User: The target is the sulfur carrier protein ThiS from a Hadesarchaea archaeon: MRVRVRGEGGEREVEMEEGATVQDLLNRLGYDRESVLVRRGRRLVVEEERLSDGEELEVLRVVTGG

The starting binder is a nanobody: QVQLVESGGGLVQPGGSLRLSCAASGIRGIILEEGWYRQAPGKQRELVARSLYGGRTSYADSVKGRFTISRDNDKSTVYLQMNSLKPEDTAVYYCNIIYLSYDTGLIIRSWGQGTQVTVSS

Predicted structure:
């Protein structure tokens, strides 16, 4: 299945296995789970949610406050 | 400046309950996530519970059905209700908030200093 991902480096399509989760996507892309949030449309999603074919996700960078 | 103050920790017998509180102050922004993490001696810090903007929640498998994250919007306070406590729940518990800063436009994670929870006979 194909997923479109928007992040700091722009937009890209990623091929994922059927049944893959948001966590699997973050791992594939090299993101640290604690350093990002993931948005599906207007809604933030948790890492254990499954991906859907053709969906668009946004990865938002989180910085640690001082 | 942002401050997170945890309270409600302590010593409790197995099967008991505790309610942790995290009072937040100094946040100029929109809260996107509130959560609780824990770290036992010699182990890595682990996620316990999180609540996302929009209502999605997630719990570690080891605490599902026993722990509940909640918040009081009027008091800027997030809670962790811990029921049916077990010795393996012994750890320092940390409050954690992610917010979108009005001042910088950045999404910022802030941590509390932690509160000790000890479950033993």

Where do they meet?

Reply: The modelled site on ThiS comprises helical Arg33 and Glu34, strand residues Leu37, Leu60 and Arg61, and two loop stretches, Arg43 to Glu49 and Val62 to Gly65. Numbering is sequential along each chain, without an antibody scheme. Every structure here, like every gain, loss or unchanged result, is computed rather than measured. Each step is compared with the incumbent, the best design so far.

User: What does S110G do in CDR3?

Reply: The binder's Ser110 only grazes the target's Gly65. The substitution is predicted to be harmless, though not helpful. Glycine makes no lasting contact, suggesting that the serine contributes little. The starting design remains the incumbent.

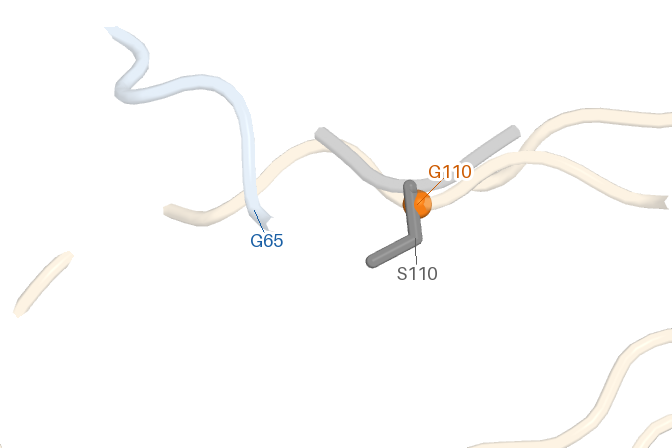
S110G beside target Gly65, with the old side chain in gray, the new in orange and the target in blue. Throughout, dashed lines are the polar contacts of just the one model drawn; the text follows the consensus of the predictions, so the two can differ.

User: And I108V, nearby?

Reply: Ile108 rests against the target's Val63. Expected affinity is about the same, so isoleucine stays. Valine still reaches Val63, and the extra carbon appears dispensable.

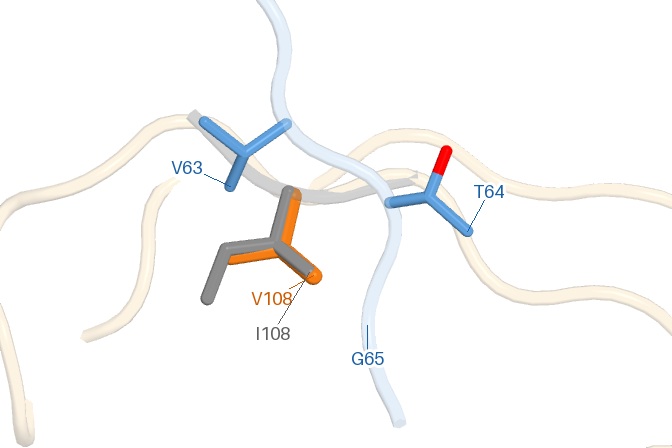
I108V with target Val63, Thr64 and Gly65.

User: What about L52D with Y53R in CDR2?

Reply: Leu52 nestles against the target's Leu44, Val45 and Val46, while the binder's Tyr53 just brushes Leu44. The pair brings a large predicted loss and is dropped. The nanobody can no longer be placed reliably. A charge against that hydrophobic patch is a plausible cause, but this step cannot separate the substitutions.

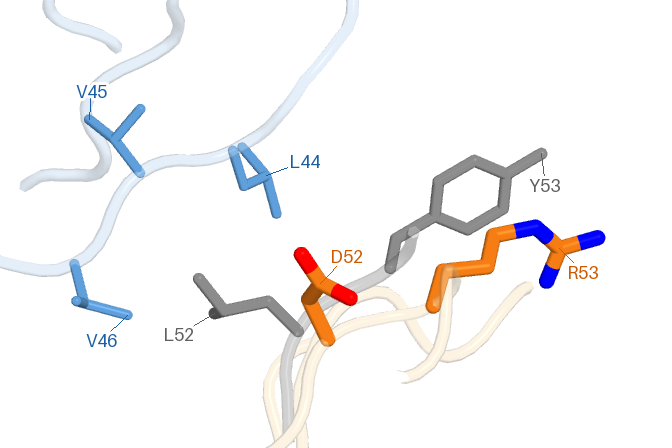
L52D and Y53R with target Leu44, Val45 and Val46.

User: How do R50K and R109V fare together?

Reply: Arg50 in CDR2 forms a salt bridge with the target's Glu47. Arg109 in CDR3 lies against the target's Glu34 and hydrogen-bonds to its backbone, while pairing main chain to main chain with Val63 and Gly65. This variant is expected to be a much weaker binder. Its position is uncertain, so new contacts cannot be read. Both guanidinium groups are gone, and either could matter.

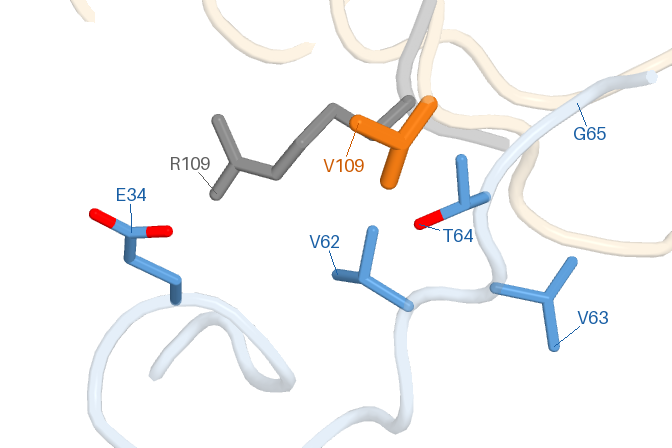
R109V, laid onto the earlier design's pose, with target Glu34 and Val62 to Gly65.

User: What happens with E33W and R56E?

Reply: Glu33 in CDR1 has slight contact with the target's Leu37. Arg56 in CDR2 forms a salt bridge with the target's Glu49 but sits near its like-charged Arg43. Together the substitutions are expected to reduce affinity sharply. Tryptophan leans on Leu37 and the new glutamate pairs with Arg43, but the Glu49 bridge disappears. The binder's Arg50 gains contact with target Val46, while its Ser58 loses a hydrogen bond to Glu48 and its Ile98 leaves Val62. The interface may be shifting to accommodate either substitution.

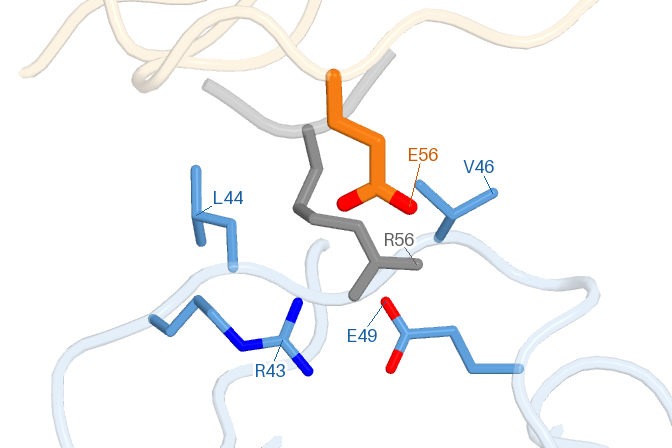
R56E with target Arg43, Leu44, Val46 and Glu49.

User: And L52D alone?

Reply: Leu52 covers the target's hydrophobic run from Leu44 to Val46. Aspartate here is predicted to be very harmful, leaving no dependable binding arrangement. It therefore suffices for a large loss without Y53R, probably because burying a carboxylate strips away its water and offers no partner in return.

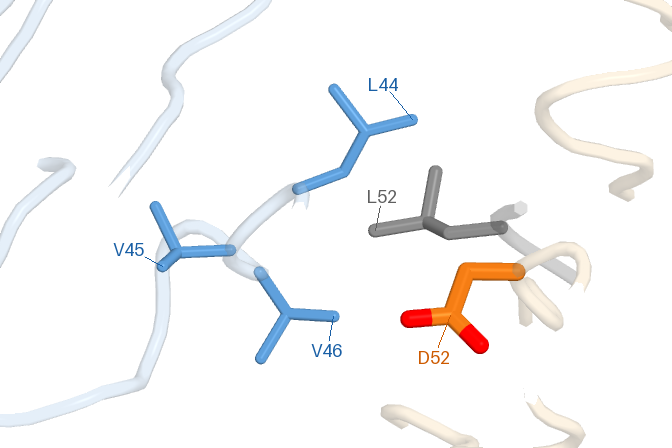
L52D with target Leu44, Val45 and Val46.

User: What does R109Y do?

Reply: Arg109 links the target's Glu34, Val63 and Gly65 to CDR3. A large loss is predicted, and the complex has no trustworthy geometry. Tyrosine could in principle make the same main-chain bonds, so the likely problem is its rigid, uncharged ring replacing a flexible, positive side chain beside Glu34.

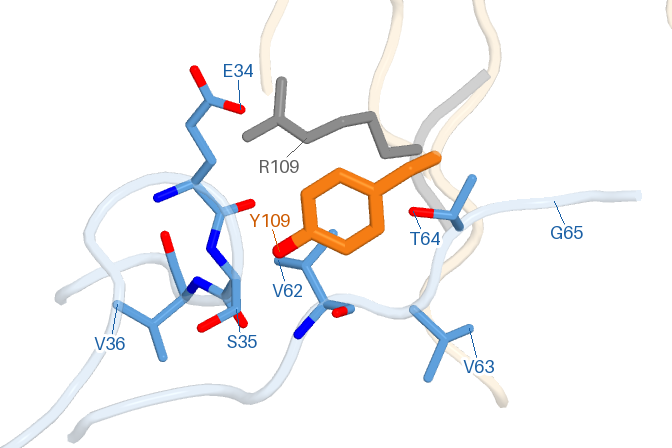
R109Y, laid onto the earlier design's pose, with target Glu34 to Val36 and Val62 to Gly65.

User: How about S58N in CDR2?

Reply: Ser58 touches the target's Val46 and hydrogen-bonds to Glu48. The predicted effect is neutral, and the starting design is still the incumbent. Asparagine keeps the Val46 contact without the hydrogen bond, which suggests that this bond is not essential.

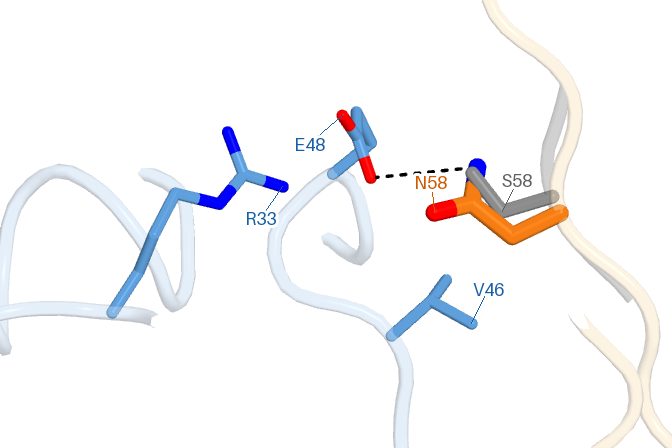
S58N with target Arg33, Val46 and Glu48.

User: What comes of L32A with R50H?

Reply: Leu32 in CDR1 sits against the target's Leu37, and the binder's Arg50 pairs with Glu47. The combination is expected to reduce affinity and is set aside. Alanine only skims the target's Leu37 and Leu44, while histidine offers Glu47 a hydrogen bond in place of the salt bridge. Thinner packing, weaker charge attraction or both could be responsible.

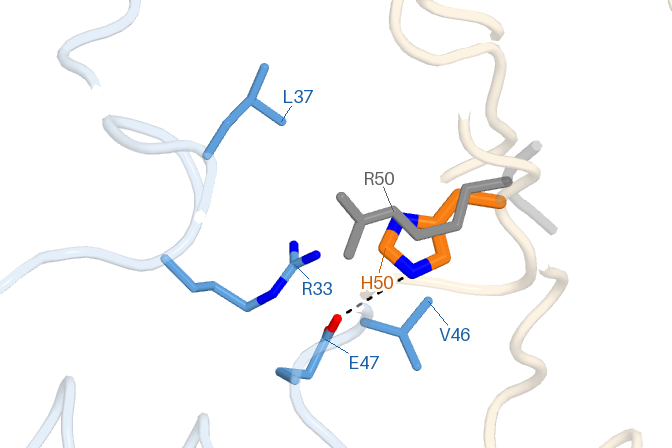
R50H with target Arg33, Leu37, Val46 and Glu47.

User: And I30T with Y53R?

Reply: Ile30 in CDR1 has no persistent contact with ThiS, and Tyr53 in CDR2 lightly touches the target's Leu44. The result is a predicted gain, so both substitutions enter the incumbent. Thr30 is just as detached, and Arg53 still only brushes Leu44. The contacts do not explain the gain, and neither substitution can be credited alone.

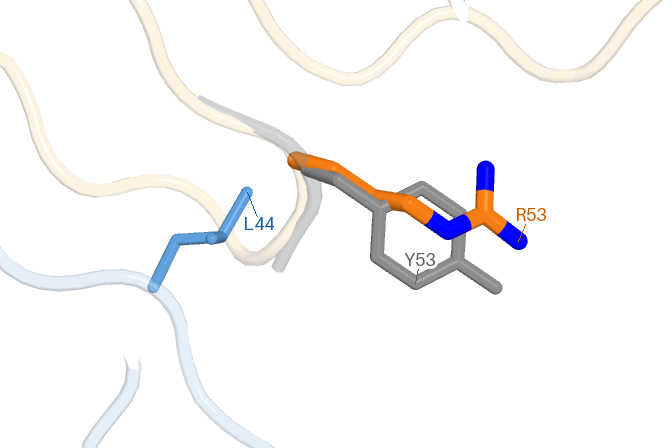
Y53R beside target Leu44.

User: On that incumbent, what do L52S and T57Q do?

Reply: Leu52 still covers the target's Leu44, Val45 and Val46, while Thr57, also in CDR2, grazes Val46 and Glu48. This design is expected to be a weaker binder. Serine scarcely reaches Leu44 and Val46, and glutamine stays as peripheral as threonine. Lost hydrophobic packing at 52 is the likelier cause, though it is not isolated here.

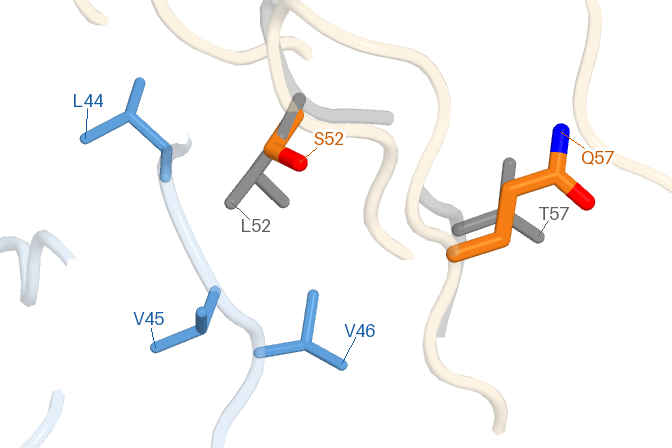
L52S and T57Q with target Leu44, Val45 and Val46.

User: What about R50N with I107L?

Reply: In the incumbent, Arg50 bridges to the target's Glu47 and lies near its Arg33. Ile107 in CDR3 fits against the target's Leu60 and Val62, with a main-chain hydrogen bond to Val63. The pair is predicted to be harmful. Leucine preserves those contacts and the binder's Trp111 now meets target Glu34, but asparagine only hydrogen-bonds to Glu47. As with histidine, the missing salt bridge is a suspect, although both cases include another substitution.

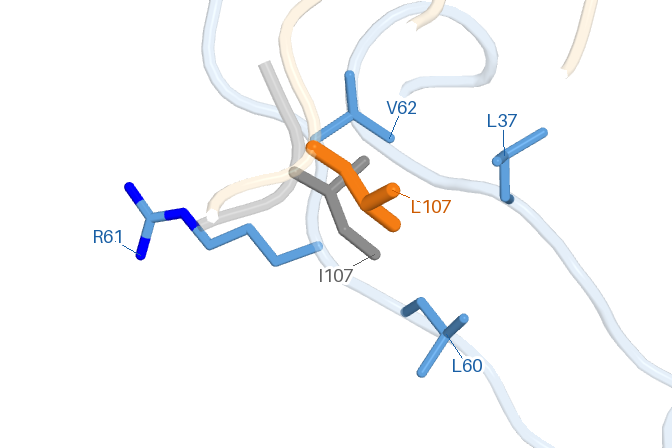
I107L with target Leu37, Leu60, Arg61 and Val62.

User: How does L52Y fare?

Reply: Leu52 spans the target's Leu44, Val45 and Val46. Tyrosine gives a predicted loss. It retains Leu44 and Val46 and hydrogen-bonds to the target's Arg33 and Glu47, but gives up Val45. Elsewhere, the binder's Glu33 gains a salt bridge to Arg33, while its framework Arg45 loses one to target Glu34, among other rearrangements. The larger ring seems to unsettle the fit more than the added polar bonds repay.

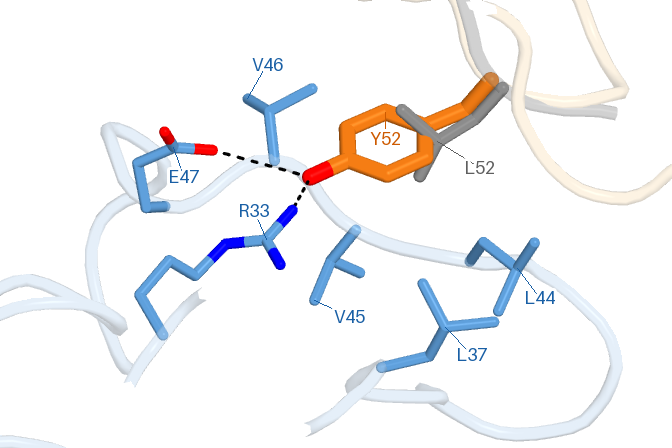
L52Y with target Arg33, Leu37 and Leu44 to Glu47.

User: And R109V by itself?

Reply: Arg109 lies along the target's Glu34, its main chain bonded to Val63 and Gly65. Valine is expected to reduce affinity greatly, even with the binder's Arg50 intact. No reliable placement emerges. A short, branched side chain probably cannot replace arginine's reach toward Glu34.

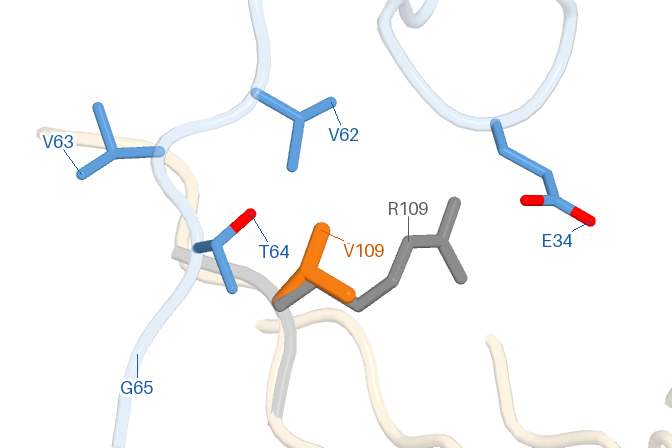
R109V with target Glu34 and Val62 to Gly65.

User: What happens with I107L and I108P?

Reply: Ile107 contacts the target's Leu60 and Val62 and bonds to the Val63 backbone. In this incumbent, Ile108 only skims Val62, Val63 and Gly65. The predicted loss is large, and the binding geometry is unresolved. Leucine kept its contacts earlier, so suspicion falls on proline, which may distort the backbone between binder positions 107 and 109, both paired with the target's main chain.

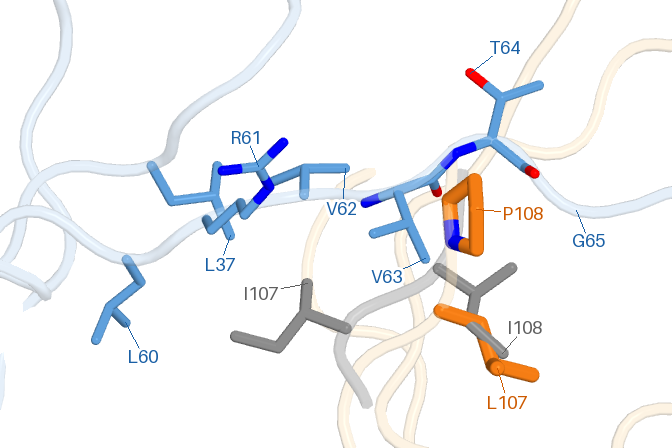
I107L and I108P, laid onto the earlier design's pose, with target Leu37 and Leu60 to Gly65.

User: What about E33Y with I108Y?

Reply: The binder's Glu33 grazes target Leu37, and its Ile108 lies loosely by Val62, Val63 and Gly65. These substitutions are predicted to be harmful together. Tyr33 remains marginal, while Tyr108 settles on Val63. The binder's Arg50 and Arg109 gain salt bridges to target Glu48 and Glu34, respectively, but its Arg45 loses the Glu34 bridge and its Ser58 leaves Val46 and Glu48. Added bulk may shift the interface, though these mixed changes give no clear cause.

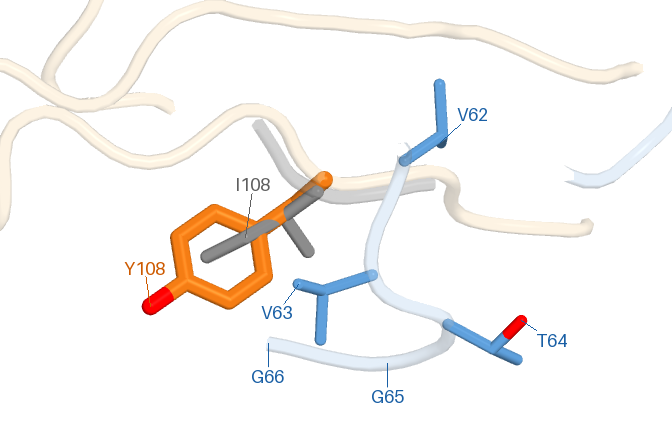
I108Y with target Val62 to Gly66.

User: What does R109L do?

Reply: Arg109 engages the target's Glu34, alongside main-chain bonds to Val63 and Gly65. The variant is expected to be a weaker binder, though the drop is smaller than with valine or tyrosine. Leucine keeps the main-chain bonds but loses Glu34, as does the salt bridge from the binder's Arg45. Its shape may suit the backbone pairing better than those residues do, without replacing arginine's polar interactions.

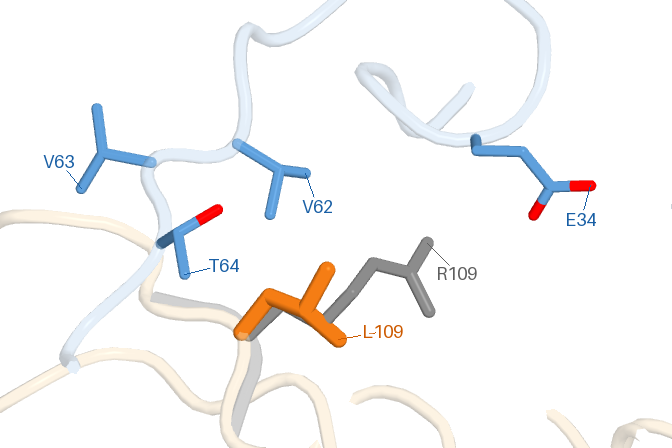
R109L with target Glu34, Val62, Val63 and Thr64.

User: And R56S?

Reply: Arg56 rests on the target's Val46 and Glu49, forming a salt bridge with the latter while close to Arg43. Serine is expected to enhance affinity and joins the incumbent. It makes only glancing contact with the target's Arg43, Leu44, Val46 and Glu49. Relief of repulsion from Arg43 may outweigh the lost bridge. Glutamate also removed that repulsion, but it put a negative charge near Glu49 and came with E33W.

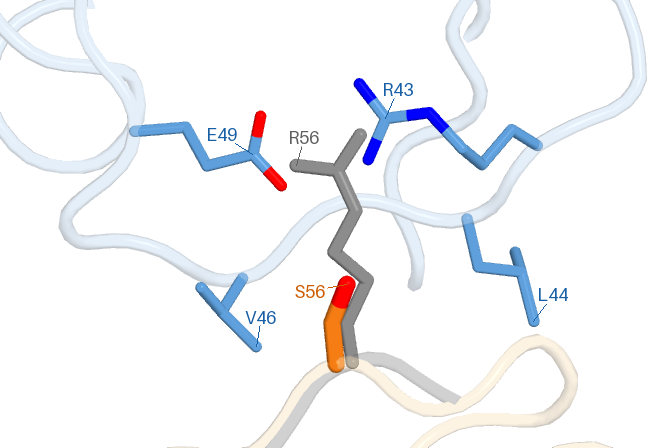
R56S with target Arg43, Leu44, Val46 and Glu49.

User: Which design is best overall?

Reply: The one carrying I30T, Y53R and R56S, a large predicted gain over the start: QVQLVESGGGLVQPGGSLRLSCAASGIRGTILEEGWYRQAPGKQRELVARSLRGGSTSYADSVKGRFTISRDNDKSTVYLQMNSLKPEDTAVYYCNIIYLSYDTGLIIRSWGQGTQVTVSS

Its interface is modelled with confidence. The binder's Arg50 forms salt bridges with the target's Glu34 and Glu47, and its Arg109 and framework Tyr37 also engage Glu34.

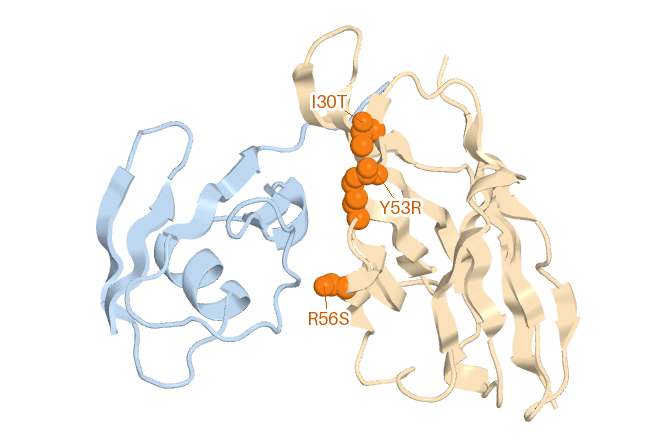
The whole final complex, with the target pale blue, the binder pale orange and the side chains changed by I30T, Y53R and R56S as orange spheres.

User: So what does this target want from a binder?

Reply: The predictions favor aliphatic side chains on its hydrophobic patches: binder Leu52 on target Leu44 to Val46, binder Leu32 and Ile98 on Leu37, and binder Leu106 and Ile107 along Leu60, Val62 and Val63. They also favor a CDR3 backbone that pairs with the target's Val63 and Gly65, arginine at 109 facing Glu34, and probably arginine at 50 facing Glu47. At binder position 56, between opposite target charges, small neutral serine is preferred, and Thr30 with Arg53 is favored as a pair.

They disfavor charged, small polar or aromatic replacements for Leu52, the loss of Arg109, and probably proline at 108. Bulky aromatics at binder position 33 are suspect too, though they appear only alongside other substitutions. An extra hydrogen bond or salt bridge is no assurance of a predicted gain when the surrounding fit is disturbed.